# Designing a minibinder for a DUF3467 protein

The target is a DUF3467 domain-containing protein from a Deltaproteobacteria bacterium.

Target sequence: MAEKENLGNEEAQEERGTGTQVRIKFNTGNLKSSYVNFCNVTSTREEVILNFGLNKDWDRSQREIQVDLEHRLILSPFAAKRLHIMLTNLLDNYERRFGKINIEPVERTGIQH

Starting binder: NSEVLLRLTEEIDGTTYAAVAELLPDGKFSIMLSAESEDGANVQAMELPGEATEENIEIVKEFAVIMFEKFIEENQ

Backbone model:
């Protein structure tokens, strides 16, 4: 047990021993939390823009839907791709545990997206 | 499973517009809109809280039509 532990520590320290320990510090003083049920996504070649908001209720008598737009996030296409991968993996795990989330795709022009 | 309440599609000047209204398994409503062309895309999704009554289903379908028409106007 001690020999394997020492060998593992020695190899890990050699691979990382030229650098210092890296710590991530999270500053949460400005962290805000919002429940959102509205999302709008647009893209250009350079940016992916996510707009998030909340529809609390809808006025049936006035035939009006009010959405409070609360957050706009601007991502590079690479950051958006990483977010896509993370969400895909997370939802795949969710669906294995709790069943498939069946959401109808918006377009049915016969070409898969 | 979700239930599709309404689906709309329109093609105008090389842009394909689409809308889907659904009743989700948890009883909420969902409206999705898209505009897609060779130059880019604009996609919107929204949940509507409330009970899945027959009255509310008909109102959601009316809202989906209105939202679809407005979405087309704003994306031209």
């Amino acid at each position: 047990m001690a020999e394997k532990e020492n060998l593992g520590n020695e190899e890990a320290q050699e691979e990382r021993g030229t650098g210092t320990q890296v710590r991530i510090k999270f500053n949460t003083g400005n962290l805000k939390s919002s429940y959102v049920n509205f999302c709008n996504v647009t893209s250009t070649r350079e940016e992916v823009i996510l707009n998030f908001g909340l529809n609390k209720d809808w006025d049936r008598s006035q035939r009006e839907i009010q959405v409070d737009l609360e957050h706009r996030l601007i991502l590079s296409p690479f950051a958006a791709k990483r977010l896509h991968i993370m969400l895909t993996n997370l939802l795949d795990n969710y669906e294995r545990r709790f069943g498939k989330i069946n959401i109808e795709p918006v377009e049915r022009t016969g070409i898969q997206h | 499973n979700s239930e599709v309440l309404l689906r709309l599609t329109e093609e105008i000047d090389g842009t394909t517009y689409a809308a889907v209204a659904e009743l989700l398994p948890d009883g909420k409503f969902s409206i999705m809109l898209s505009a897609e062309s060779e130059d880019g895309a604009n996609v919107q999704a929204m949940e509507l809280p409330g009970e899945a009554t027959e009255e509310n289903i008909e109102i959601v379908k009316e809202f989906a039509v209105i939202m679809f028409e407005k979405f087309i106007e704003e994306n031209q």

Every structure below, like every gain, loss or neutral effect, is a computational estimate rather than a measurement.

## 1. What does A45I do to the binder?

A45I is predicted to diminish binding, so the starting design remains the parent sequence. Binder A45, on strand 4, forms a backbone hydrogen bond with target C39. The mutant cannot be placed reliably, perhaps because branched isoleucine crowds the paired strands.

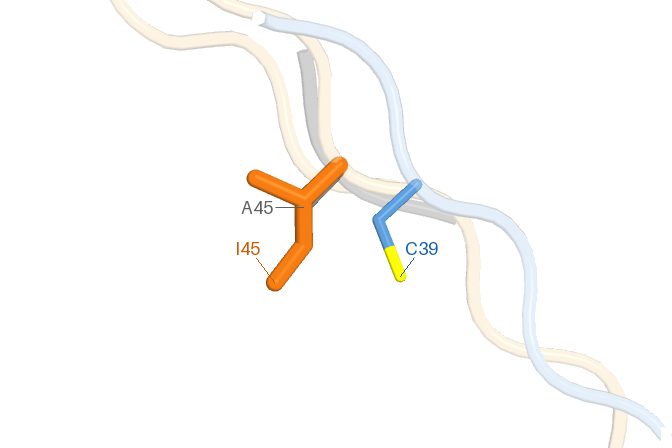
A45I beside target C39, with the old side chain gray, the new one orange and the target blue. Only one of the repeated predictions is pictured each time, with dashes for its possible hydrogen bonds; some don't hold up in repeat predictions, and the text doesn't count them.

## 2. How do R7A and E62P fare?

Computed binding goes down, and both are discarded. The binder loses two salt bridges, from R7 to target E104 and from E62 to target R63, plus R7's hydrogen bonds to the target backbone at P105 and V106. Proline may also strain the binder's helix.

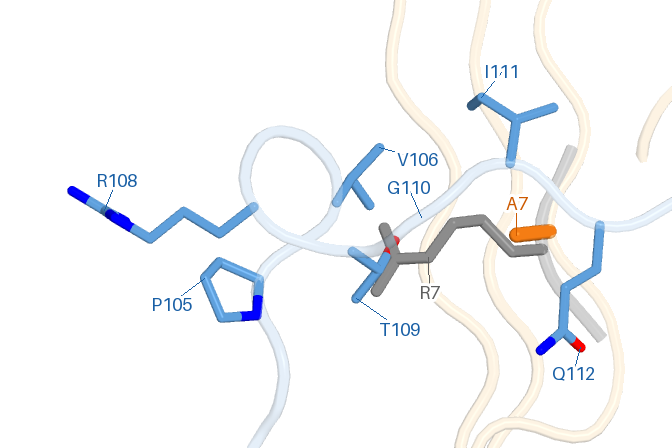
R7A with target P105, V106, R108, I111 and Q112.

## 3. What happens with N42Y and N56Y?

The pair brings a large predicted loss and is dropped. In the parent sequence, N42 hydrogen-bonds to target N40, and N56 to target R60. Tyrosine may be too bulky at either site, but the mutant's placement is too uncertain to tell.

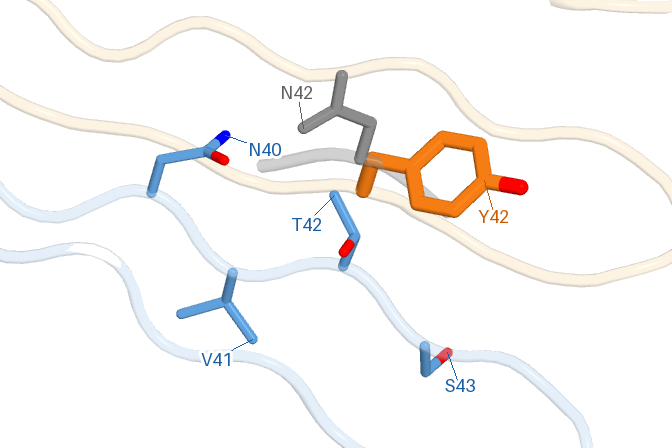
N42Y laid onto the parent's pose, beside target N40, V41, T42 and S43.

## 4. Does N56Q make a difference?

Predicted binding is essentially unchanged, and N56 stays. The longer glutamine loses the hydrogen bond to target R60 and only grazes target W58. New contacts elsewhere, including binder P49 against W58, may compensate.

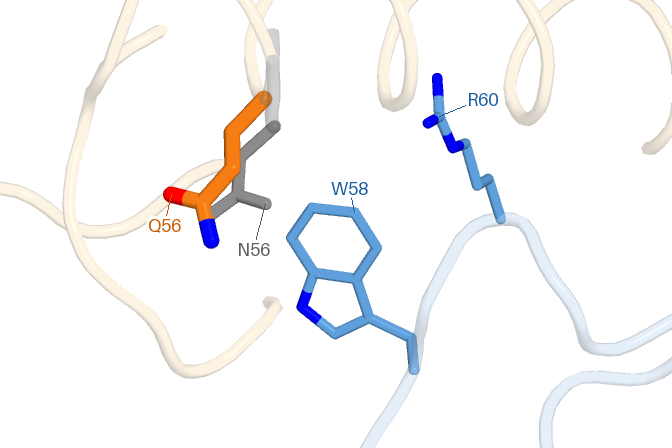
N56Q next to target W58 and R60.

## 5. What about R7H, A19G, E36I and E47R?

Predicted affinity falls sharply, so none is kept. No dependable complex emerges. Histidine probably cannot reproduce binder R7's salt bridge to target E104, and glycine may weaken binder strand 2, but neither effect is isolated.

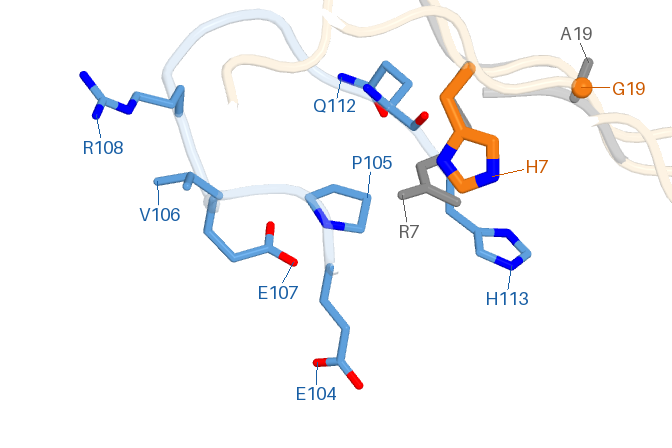
R7H and A19G with target residues including E104 through R108.

## 6. How does L48M compare?

Computed binding holds about level, and the parent sequence stands. Like leucine, methionine in this binder loop rests against target W58 and I65, suggesting that either hydrophobic side chain suits the patch.

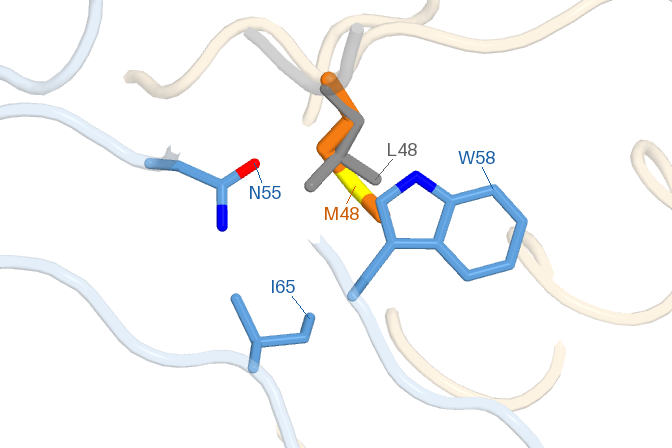
L48M among target N55, W58 and I65.

## 7. What comes of S2R, K28R, F29W and E36L?

Predicted affinity hardly moves, and the set is left behind. Binder R2 adds a salt bridge to target E104, R28 keeps the hydrogen bond to target Y35, and L36 removes a negative charge beside target E107. Binder W29, however, only brushes target W58, which may offset those changes.

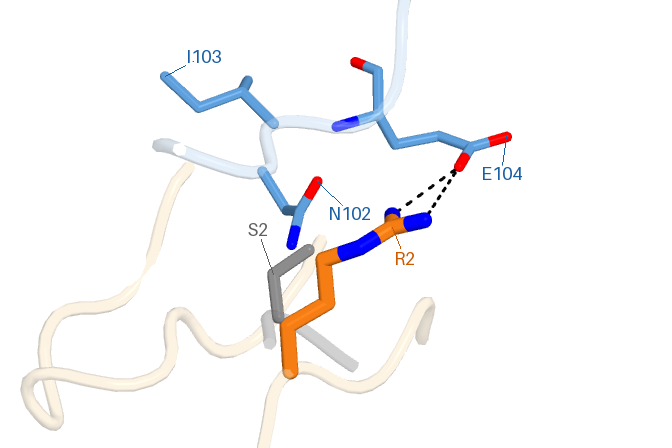
S2R near target N102, I103 and E104.

## 8. Where do R7L, P49I, E62D and F63W lead?

They lead to a steep predicted loss and are rejected. With no trustworthy model of the complex, the cause is open. Leucine removes the charge that pairs with target E104, aspartate shortens the reach toward target R63, and tryptophan may crowd target W58 and I65.

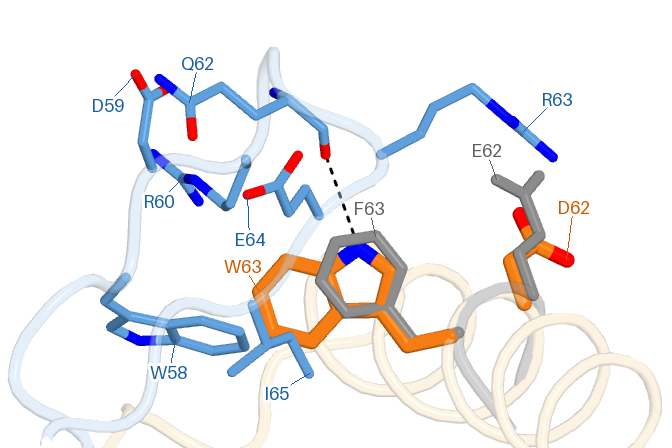
F63W and E62D with target W58, R60, R63, E64 and I65.

## 9. What do A45I, M46I, N56V and I59W do together?

Predicted binding is greatly reduced, and the parent sequence stays. As with A45I alone, the mutant finds no convincing position. The other mutations may add damage by disturbing binder M46's fit against target F38, or the helix's fit against target W58 and R60.

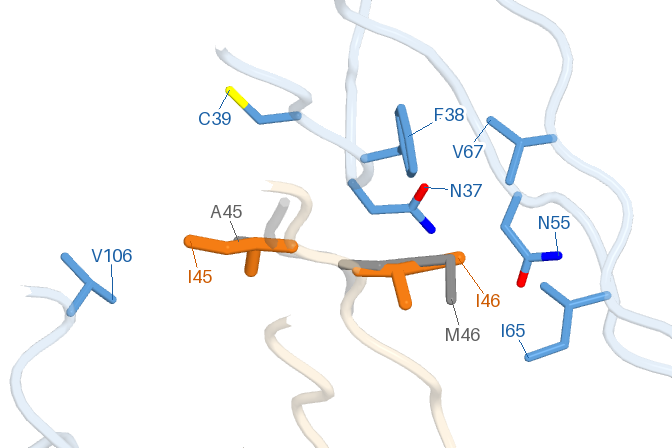
M46I and A45I with target N37, F38, C39, N55 and I65.

## 10. What is the effect of V43Y?

V43Y is predicted to boost binding, and this mutant becomes the parent sequence. Binder position 43 keeps its backbone hydrogen bonds to target N40 and V41, while the new ring lies against V41. That added surface plausibly reinforces the strand pairing, as may a new bond from binder A41's backbone to target T42.

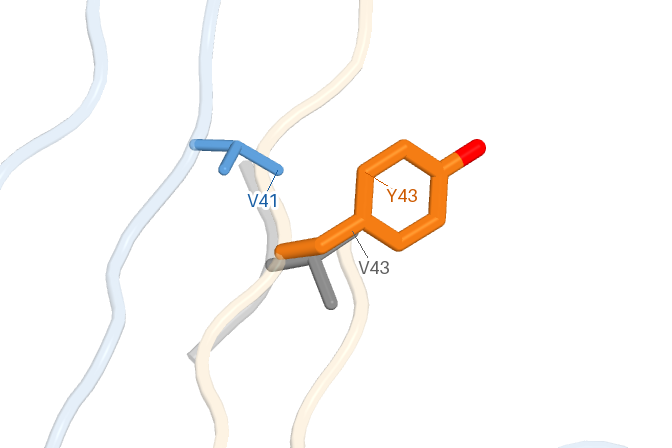
V43Y beside target V41.

## 11. How do V4Y and M46E play out?

Predicted affinity falls, and neither is retained. Binder M46 touches target F38, N55 and I65; glutamate keeps the first two but loses I65, and its charge may suit this greasy patch poorly. The binder also shifts: Y4 pairs with the backbone of target V106, while R7 loses its bonds to target E104, P105 and V106.

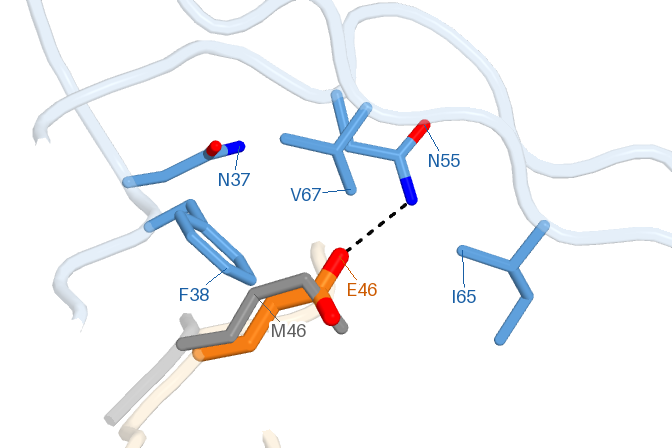
M46E among target N37, F38, N55, I65 and V67.

## 12. Does I59V matter?

Predicted binding is about the same, so I59 remains. The smaller valine lets go of target D59 and R60 but still meets target W58, suggesting that the tryptophan is the more important partner here.

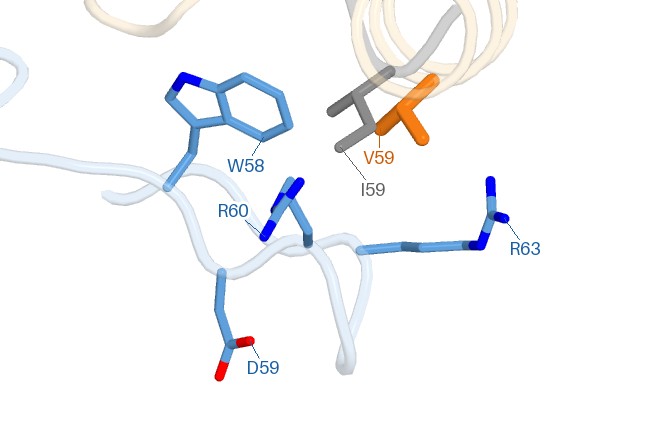
I59V with target W58, D59, R60 and R63.

## 13. What about N56D and F71L?

Computed binding goes up, and both enter the parent sequence. Binder D56 keeps the contact with target W58 and adds a salt bridge to target R60. Binder position 71 has no lasting target contact before or after, so the charge pair is the likelier explanation, though it is not tested alone.

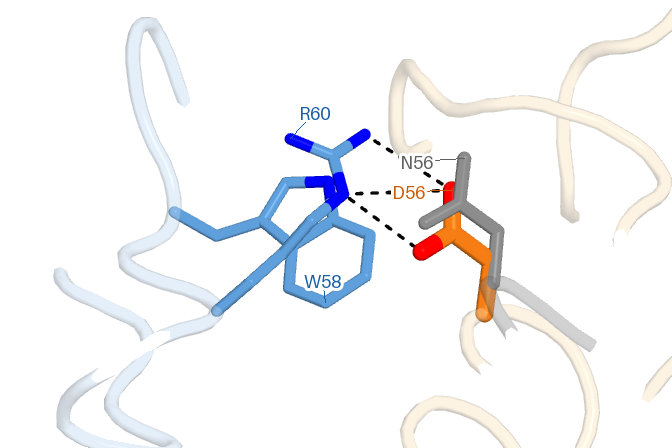
N56D next to target W58 and R60.

## 14. How does Y43F compare?

The predicted effect is neutral, and tyrosine stays. Phenylalanine makes the same backbone bonds and leans on target V41 too, so the ring appears to matter more than the hydroxyl.

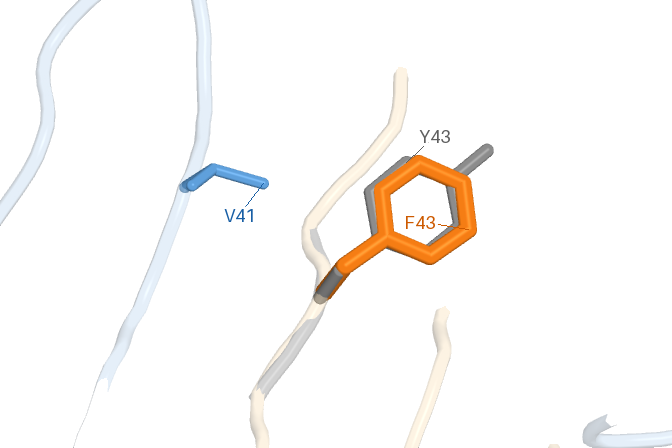
Y43F beside target V41.

## 15. What happens with N42T, E47N, L48M and V60L?

The result is a predicted gain, and all four are carried forward. Binder position 42 trades a hydrogen bond to target N40 for a bond and close contact with the target's own T42. Binder N47 preserves the backbone pairing with target N37, while M48 and L60 stay against target W58. L48M is neutral alone in an earlier parent, but the credit here cannot be assigned.

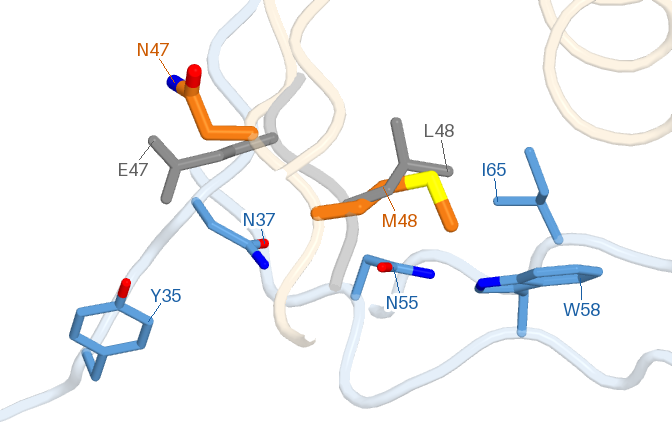
L48M and E47N with target Y35, N37, N55, W58 and I65.

## 16. How do M46L, P49V, D56Y and I59L fare?

Computed binding drops steeply, and the set is discarded. Tyrosine cannot keep binder D56's salt bridge to target R60, and replacing P49 may loosen the binder loop beside target N55. These are inferences, since the mutant's position is unresolved.

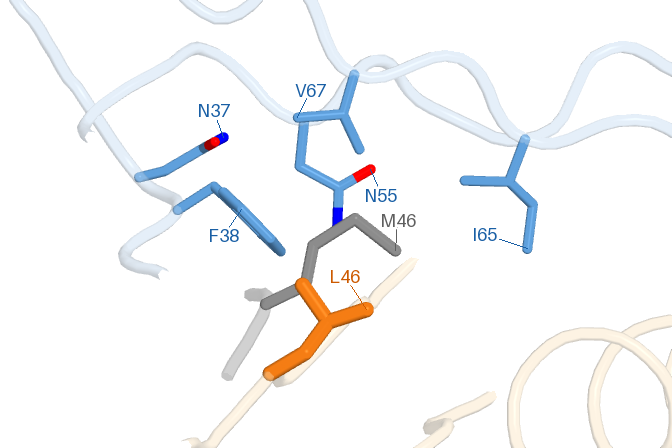
M46L among target N37, F38, N55, I65 and V67.

## 17. What does the reversal L71F do?

Predicted affinity rises, and phenylalanine returns to the parent sequence. It only skims target N40, so direct contact explains little. The ring may instead settle the binder's fold: Q44 now hydrogen-bonds to target N40, and M67 reaches target I65. The result also points to N56D as the source of mutant 13's gain.

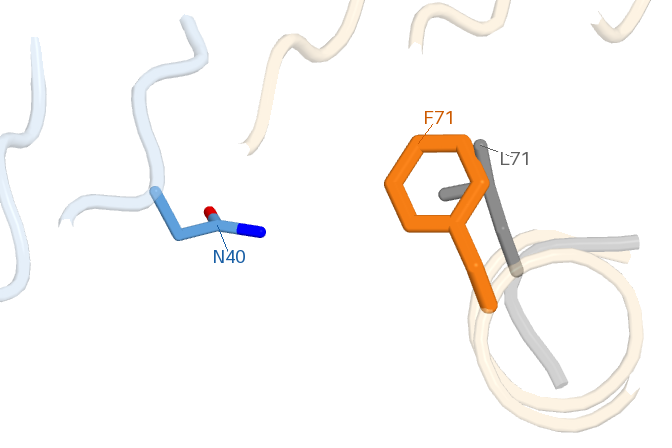
L71F near target N40.

## 18. What comes of L33W, T42M, Q44V and M67Y?

Predicted binding is much reduced, and none is adopted. Binder M42 and V44 still touch the target, but cannot make their predecessors' hydrogen bonds to target T42 and N40. Binder Y67 loses target I65, and W33 stays at the fringe of target V106. The lost polar bonds may contribute, as may the extra bulk.

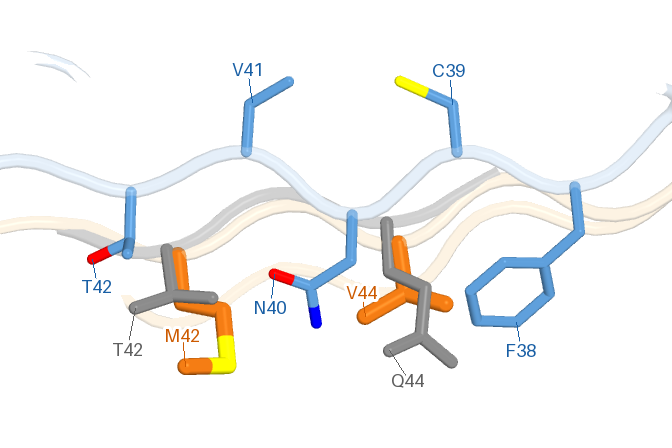
Q44V and T42M along target F38 through T42.

## What does this target want from a binder?

The best design is mutant 17, with far better predicted binding than the start. It carries N42T, V43Y, E47N, L48M, N56D and V60L.

Final binder: NSEVLLRLTEEIDGTTYAAVAELLPDGKFSIMLSAESEDGATYQAMNMPGEATEEDIEILKEFAVIMFEKFIEENQ

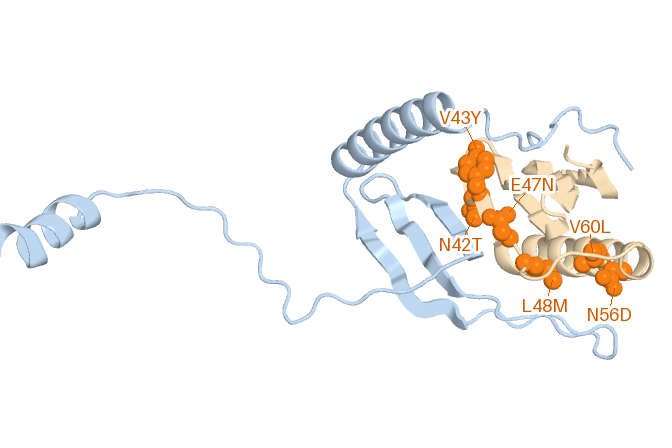
The final complex, with the target pale blue, the binder pale orange and side chains that differ from the start as orange spheres.

The predictions favor a binder strand that pairs with target V41, C39 and N37 through positions 43, 45 and 47. Along it, they prefer an aromatic ring at 43 and small alanine over isoleucine at 45. The best model also has polar side chains at 42 and 44, bonding to target T42 and N40.

Around target W58 and I65, the favored binder surface is hydrophobic, supplied by M48, L60, F63 and M67. Beside it, acidic binder residues D56 and E62 meet target R60 and R63. Binder R7 pairs with target E104, while V20 and M32 cover target V106. At binder position 71, phenylalanine is preferred to leucine despite scant contact.

Beyond A45I, the predictions discourage replacing binder R7, M46, P49 or E62, and putting tyrosine or nonpolar residues at 42 or 56. Those warnings come from combined mutations, so each individual one is less certain.